Q: What is the target?

A: It is an LppA family lipoprotein from Nocardia, possibly just one domain of it. The site combines strands, carrying both hydrophobic and charged side chains, with nearby loops.

Q: The starting sequences are these.

Target: MTRPRIGTATAHLMTAALLPMLLLTGCGETMLDGPQTYSPAEVRQAAENMRTWPSLETTEQQVTTAIQQIADSASAINPTLQWQWRRDRNSSGTCSGAYEDTDGWYVTTQLLVSDTPIPDTDWPQILQSATQIARSFGMDQVGVLIDRPGHHDVSFGSPDGNTLRFATFKTAVLDATTGCRYKQADLDKPHE

Binder, a helical minibinder of 63 residues: MTEEEELEKEFEEYWKKLQEAAKKLNLPPPSKEDRESLLNRMKIYPDSPEYFEELIEAFLKKN

The predicted pose of the binder on its target:
């Protein structure tokens, strides 16, 4: 999901841009049943996808390792960056989209925080290293959310739903949310 | 009331504003996944309303 500005730009965009979306959708799309529902076949495909992916526990360990490697790389470039884990880890047994009706789970990690923000002079090199590290963990989809002096906010995503967030503003912050995954115990059970 | 509970209550005000803005723009309503993502991002800089305003603007721009 993506967004425009709320303020004055919001009113400007309403007059010009909205009709093409309604007019450009193909004849095969219909809104007969209202909000999106997923067929049993789509839910079954989601469940089959998750059986090919690492467990929730392994995935959490992978994204946590990616977070730590990015922080370490940033500190190697700028040694004033010192990182501490903060806030709580969270987990949920309610995934999104076609995965909502599966037995999958996701985890959002704690924040890894440096109270010293990343200076703009270091940001390009640190971001390049973070991008290479995220790619080595399969998170090769880059989203730049904010990019202005003193404030950068990017995400790295994988096709199987993992997201790692990297931002610097008043502090520098890393965290991640796993895609929908089965717990290891569920993967160990026989298939039906 | 904990600090996280107070932040989530404040987030509800911004969430309503986002839903109203999306409706005025004839955009799809933001999803439950969008809600969680925005709340988690707001928690990164909870004392910075300018960050949340910028985050909402970026969200609406991408949609």
């Amino acid at each position: 999901m993506t967004r425009p500005r709320i303020g004055t730009a919001t009113a400007h965009l309403m007059t010009a841009a909205l009709l093409p979306m309604l007019l450009l959708t193909g004849c095969g799309e219909t809104m007969l049943d209202g909000p999106q529902t997923y067929s049993p076949a789509e839910v079954r495909q989601a469940a089959e996808n998750m059986r090919t992916w690492p467990s929730l526990e392994t995935t959490e360990q992978q994204v946590t390792t990616a977070i730590q490697q990015i922080a370490d790389s940033a500190s190697a470039i700028n040694p004033t960056l010192q990182w501490q884990w903060r806030r709580d880890r969270n987990s949920s047994g309610t995934c999104s989209g076609a995965y909502e009706d599966t037995d999958g789970w996701y985890v959002t990690t704690q924040l890894l925080v440096s109270d010293t923000p990343i200076p703009d002079t270091d940001w390009p090199q640190i971001l390049q290293s973070a991008t290479q590290i995220a790619r080595s963990f399969g998170m090769d989809q880059v989203g730049v959310l904010i990019d202005r002096p003193g404030h950068h906010d990017v995400s790295f995503g994988s096709p199987d739903g993992n997201t790692l967030r990297f931002a610097t503003f008043k502090t520098a912050v890393l965290d991640a949310t796993t895609g929908c995954r089965y717990k290891q115990a569920d993967l160990d059970k026989p298939h039906e | 009331m904990t600090e996280e509970e107070e932040l989530e209550k404040e987030f509800e005000e911004y969430w309503k504003k986002l839903q109203e803005a999306a409706k005025k723009l004839n955009l799809p309503p933001p999803s439950k996944e969008d809600r969680e993502s925005l709340l988690n991002r707001m928690k990164i800089y909870p004392d910075s309303p300018e960050y949340f305003e910028e985050l909402i603007e970026a969200f609406l721009k991408k949609n």

How are changes to this binder judged?

A: Each step is compared with the best design so far. Every structure and binding effect here is a computational prediction, not a measurement.

Q: Step 1 is L27M+F59S. How does it fare?

A: It is far inferior by the score. Neither L27, in a loop, nor F59, in helix 3, has a steady target contact, yet the variant cannot be placed confidently. Losing the aromatic ring might weaken the binder's core, but the two changes cannot be separated.

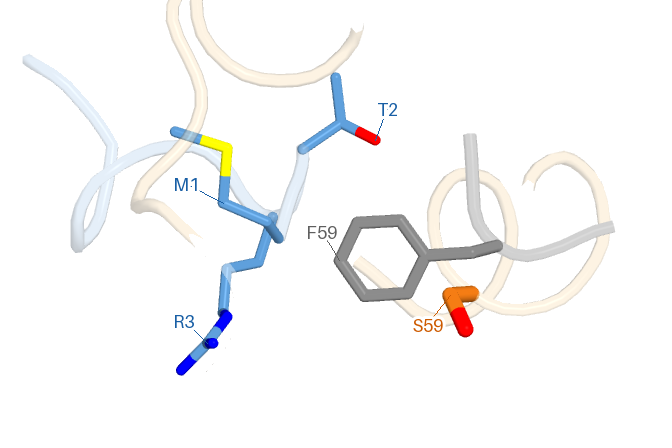
F59S near target M1, T2 and R3, with the old side chain gray, the new one orange and target residues blue. Dashes in these pictures mark polar contacts in a single prediction; some don't hold up in repeat predictions, and the text doesn't count them.

Q: What about E50K in step 2?

A: The score rates it far inferior. E50, in helix 3, rests on target F169 and forms a salt bridge with target K170. Lysine would put a positive charge beside another, which may explain why no reliable pose emerges.

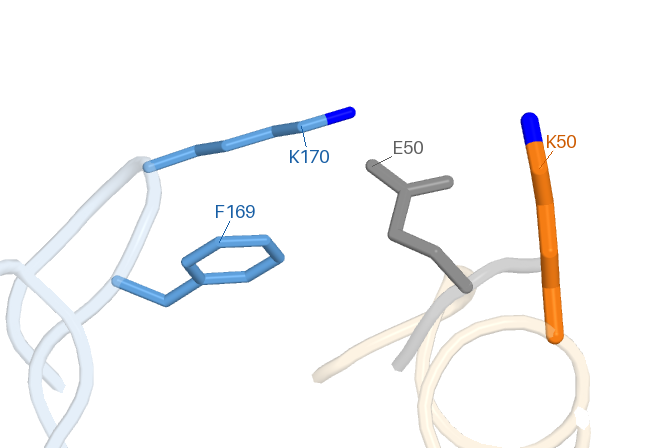
E50K, laid onto the earlier pose, with target F169 and K170.

Q: Step 3 tries Q19E.

A: The result is about level by the score. The pose moves, but this helix 1 position makes no lasting target contact as glutamine or glutamate. The change is not kept.

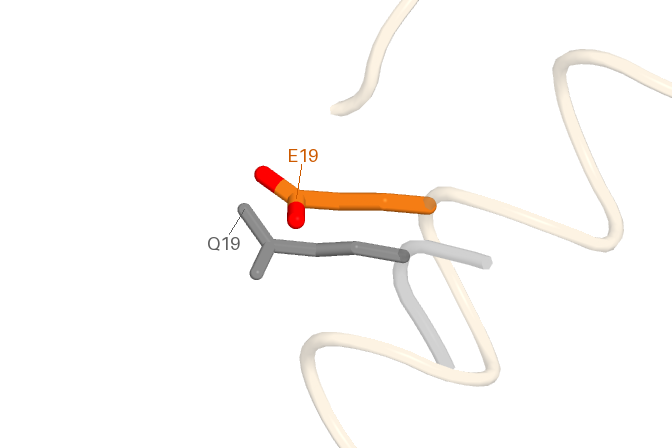
Q19E, with no target residue close enough to draw.

Q: And step 4, K32D+Y51Q?

A: That pair is far inferior by the score. K32, in helix 2, only grazes target E100. Y51, in helix 3, lies against target I146, H151 and F169 and hydrogen-bonds to target D153. The variant's placement is uncertain. Glutamine lacks the ring's broad surface and aspartate could repel E100, so either may contribute.

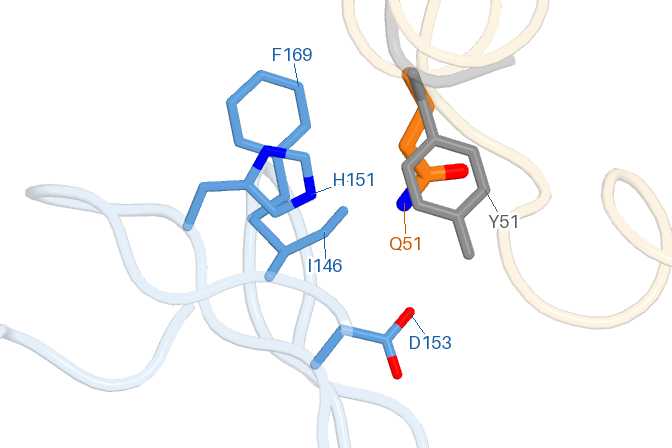
Y51Q with target I146, H151, D153 and F169.

Q: What does F59Y do in step 5?

A: It leaves the score essentially unchanged. Neither ring touches the target consistently, though the pose shifts and binder A58 loses contact with target L145. The added hydroxyl seems tolerated, but the starting design stays.

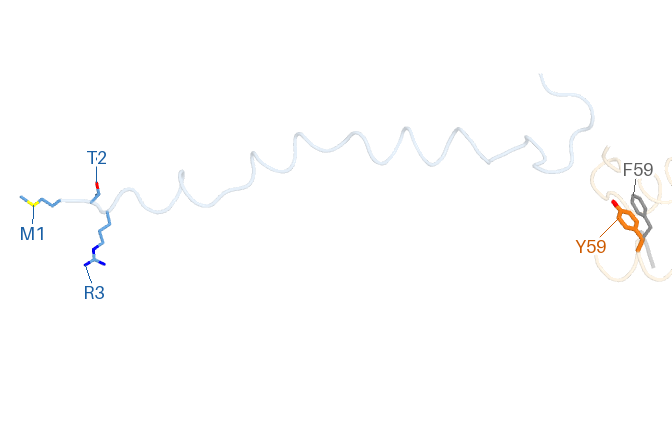
F59Y near target M1, T2 and R3.

Q: Step 6 is L55A.

A: By the score, it is far inferior. L55, in helix 3, sits against target L145, and with alanine no dependable pose is found. The shorter side chain probably leaves a gap in the hydrophobic packing, at the interface or within the binder.

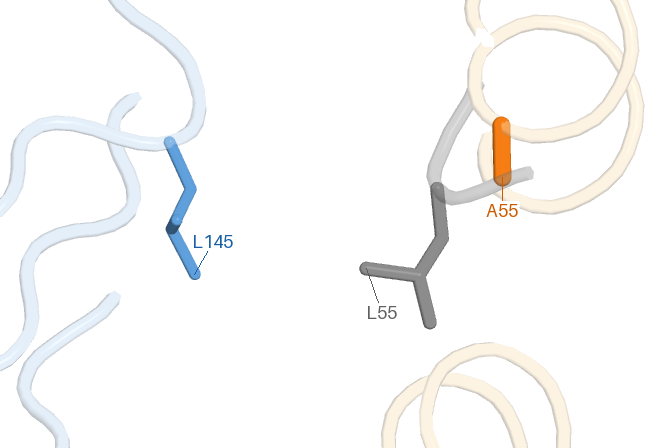
L55A with target L145.

Q: How does E50F do in step 7?

A: It comes out far inferior by the score, with no convincing placement. A ring could in principle stack on target F169, but it cannot keep the salt bridge to target K170. Since lysine also fares badly, the negative charge appears to matter in this design.

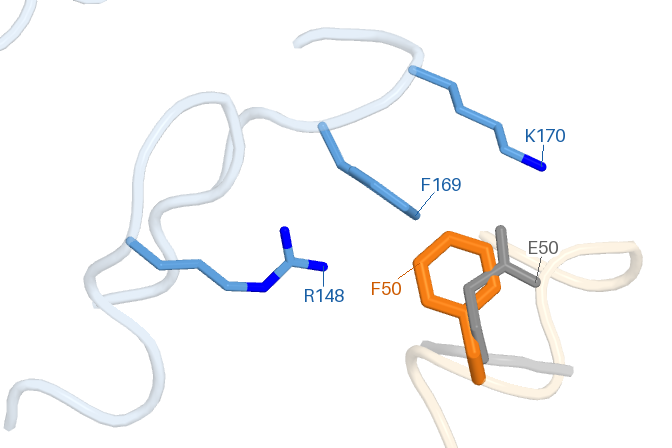
E50F, laid onto the earlier pose, with target R148, F169 and K170.

Q: Step 8 combines L25W+L60D.

A: The combination is far inferior by the score. L25, in helix 1, only brushes target M14, and L60, in helix 3, has no regular target partner, so contacts do little to explain the uncertain pose. Added bulk or a charge replacing leucine could disturb the fold.

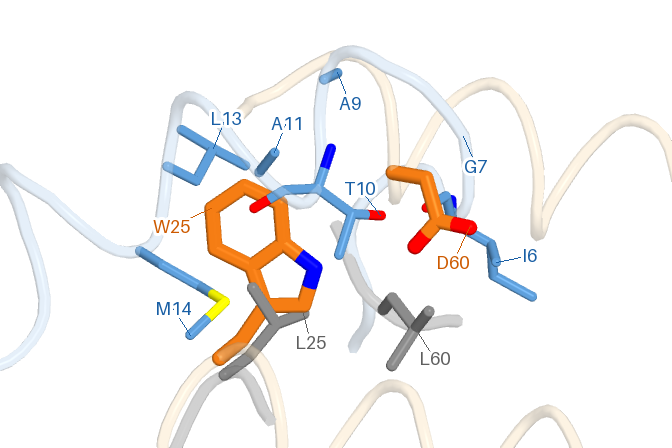
L25W+L60D, laid onto the earlier pose, near target I6, T10, L13 and M14.

Q: What comes of L60P+K61R in step 9?

A: The score marks it inferior. Both positions lie near the end of helix 3 without steady target contacts, and the variant has no trustworthy pose. Proline tends to break helices, though its effect is not isolated here.

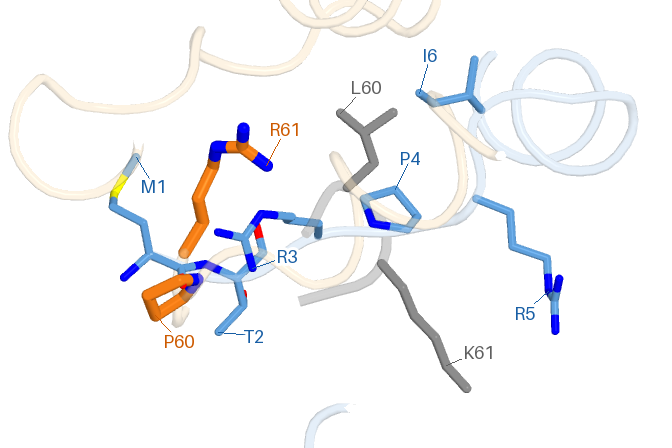
L60P+K61R, laid onto the earlier pose, near target M1 through I6.

Q: Step 10 is E3K.

A: It is superior by the score and becomes the best design so far. Neither residue at this helix 1 position holds a target contact, but the pose shifts and binder F59 now meets target L145. Lysine may ease repulsion among the binder's nearby glutamates; any benefit appears indirect.

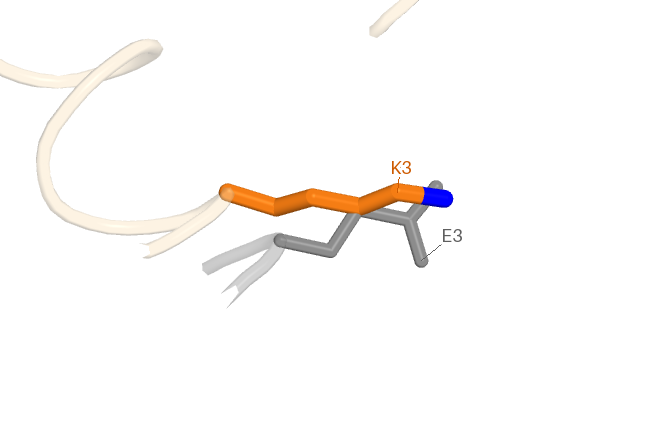
E3K, with no target residue close enough to draw.

Q: With K3 in place, step 11 tries Y45F+A58S.

A: This variant is inferior by the score. Y45, in the loop after helix 2, nestles against target F169, T171 and V173 and hydrogen-bonds to the backbone of F169 and T171. A58, in helix 3, touches target L145. The changes remove one hydroxyl and add another beside a leucine, and the pose becomes unreliable. Either could be responsible.

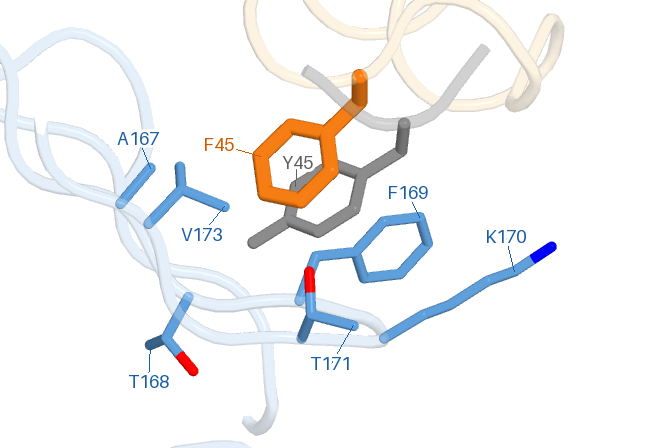
Y45F with target F169, K170, T171 and V173.

Q: And Y45F alone, in step 12?

A: Alone it is far inferior by the score, again with no confident placement. Phenylalanine keeps the ring but lacks the hydroxyl, suggesting that hydrogen bonding to the target backbone at F169 and T171 helps anchor this loop. Why the previous pair suffers less is unclear.

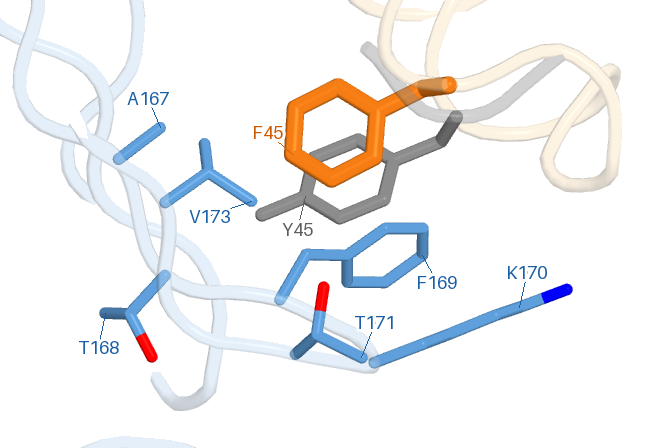
Y45F, laid onto the earlier pose, with target F169, K170, T171 and V173.

Q: Step 13 makes Y51E.

A: The score puts it far inferior. In the best design so far, Y51 leans on target H151 and F169; with glutamate, no pose is well supported. It probably loses the aromatic packing, as glutamine would, and brings a negative charge near target D153.

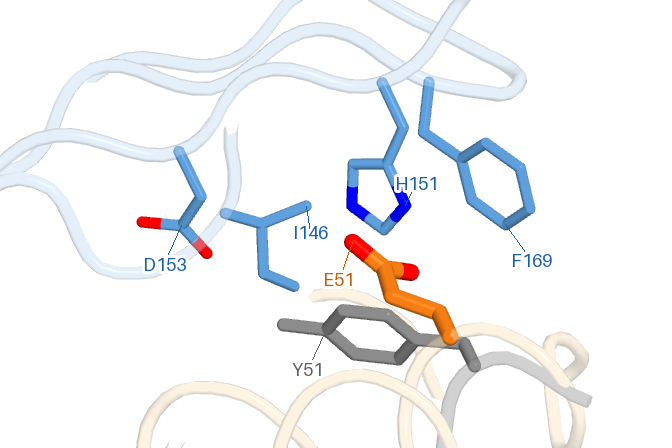
Y51E, laid onto the earlier pose, with target I146, H151, D153 and F169.

Q: What happens with R41E in step 14?

A: R41E is far inferior by the score. R41, in helix 2, lies along target L145, D153 and R165, forming a salt bridge with D153. The variant's pose is uncertain. Glutamate might suit R165, but it likely turns attraction to D153 into repulsion.

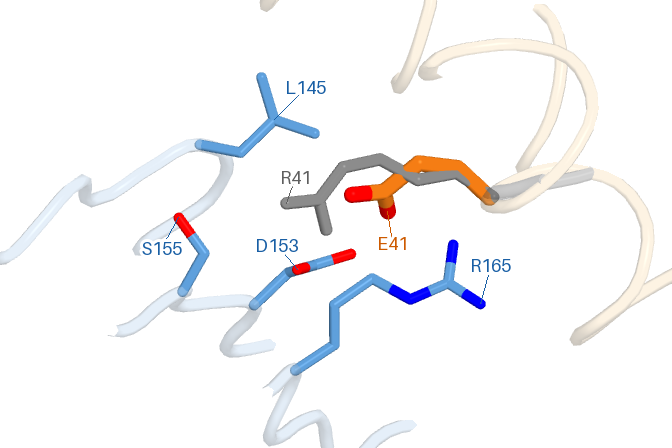
R41E, laid onto the earlier pose, with target L145, D153, S155 and R165.

Q: Step 15 is A58R.

A: By the score, the result is far inferior, and the binder cannot be reliably positioned. Alanine fits closely against target L145. A long, charged arginine probably crowds that hydrophobic spot, and target R148 is nearby too.

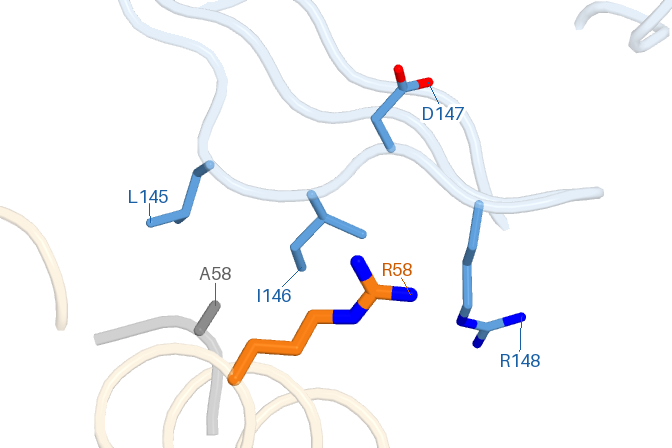
A58R, laid onto the earlier pose, with target L145, I146, D147 and R148.

Q: How about Q19E+L39Y in step 16?

A: The pair is superior by the score, and both changes carry forward. Neither position 19 nor position 39, in helix 2, steadily touches the target before or after, so contacts do not explain the gain. Q19E makes little difference in step 3, which hints at L39Y, but that comparison lacks K3 and L39Y is never tried alone.

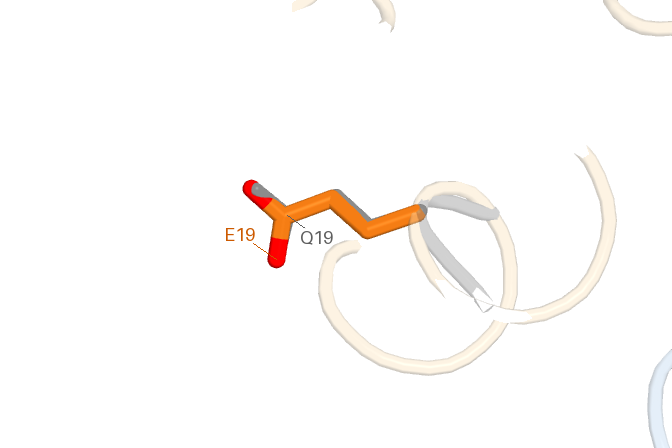
Q19E, with no target residue close enough to draw.

Q: Step 17 tries S48D.

A: It is far superior by the score and becomes the best design so far. In the loop before helix 3, serine's hydrogen bond to target K170 becomes a salt bridge, a charge pairing that plausibly drives the gain.

The pose also shifts. Binder I44 reaches target L111, binder A58 meets target I146, and binder Y45 gains a hydrogen bond to target T171 while losing the one to the F169 backbone. Binder N40 leaves target R165, and binder R41 stops packing against target D153 but keeps their salt bridge.

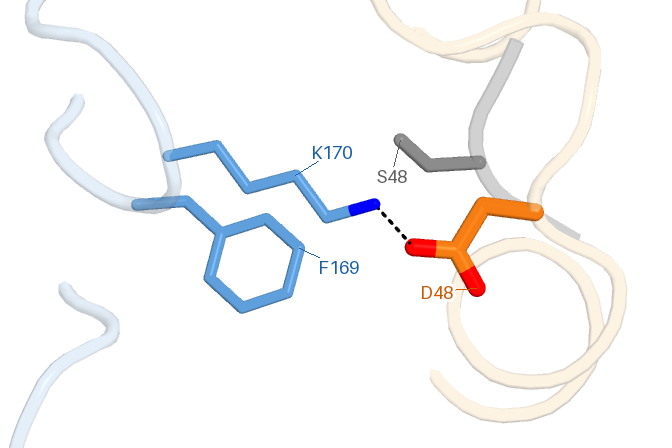
S48D with target F169 and K170.

Q: And R41Y in step 18?

A: It proves far inferior by the score, with no dependable pose. Arginine sits close to the like-charged target R165, yet also packs against it and target L145 and pairs with target D153. Tyrosine and glutamate both give up that salt bridge, suggesting it outweighs the nearby repulsion.

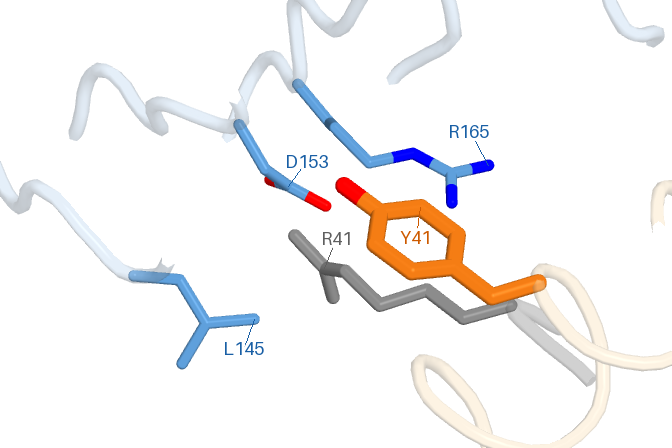
R41Y, laid onto the earlier pose, with target L145, D153 and R165.

Q: Which design is best overall?

A: The one from step 17, carrying E3K+Q19E+L39Y+S48D. It is far superior to the start by the score, and its predicted interface is confident.

Its sequence is: MTKEEELEKEFEEYWKKLEEAAKKLNLPPPSKEDRESLYNRMKIYPDDPEYFEELIEAFLKKN

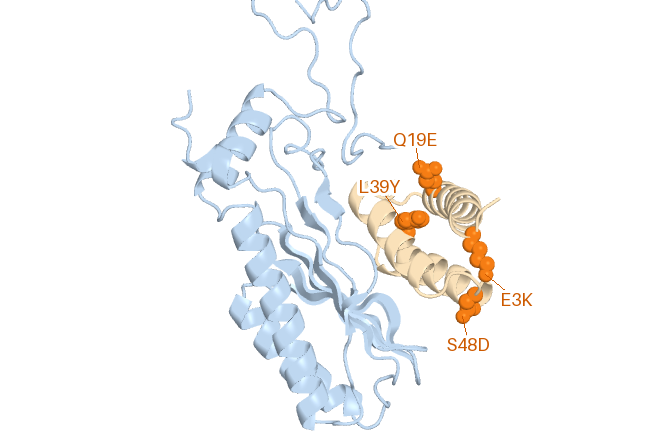
The final complex, with the target pale blue, the binder pale orange and side chains that differ from the start as orange spheres.

Q: What does this target want from a binder?

A: The predictions favor matched charges around close hydrophobic packing. Binder position 41 suits arginine, opposite target D153, and position 48 suits aspartate, opposite target K170. Glutamate at 50 is preferred in the starting design, although it is not among the final contacts.

They also favor tyrosine at binder 45, hydrogen-bonding to target T171, and a ring at 51 against target H151 and F169. Near target L145 and I146, small A58 fits and F59 adds packing against L145. Leucine beats alanine at 55, though its direct contact is absent from the final model.

Other modelled contacts are not tested individually: binder K32, E33, E36 and K43 hydrogen-bond to the target's T94 and C95 backbone, S96, Y106 and T108, and R87, respectively. Binder I44 covers target L111 and V173, and binder E54 pairs with target R148.

The predictions disfavor reversing or removing the charges at binder 41 and 50, dropping the hydroxyl at 45, replacing the ring at 51 with an acid, shrinking 55, and putting a large charged side chain at 58.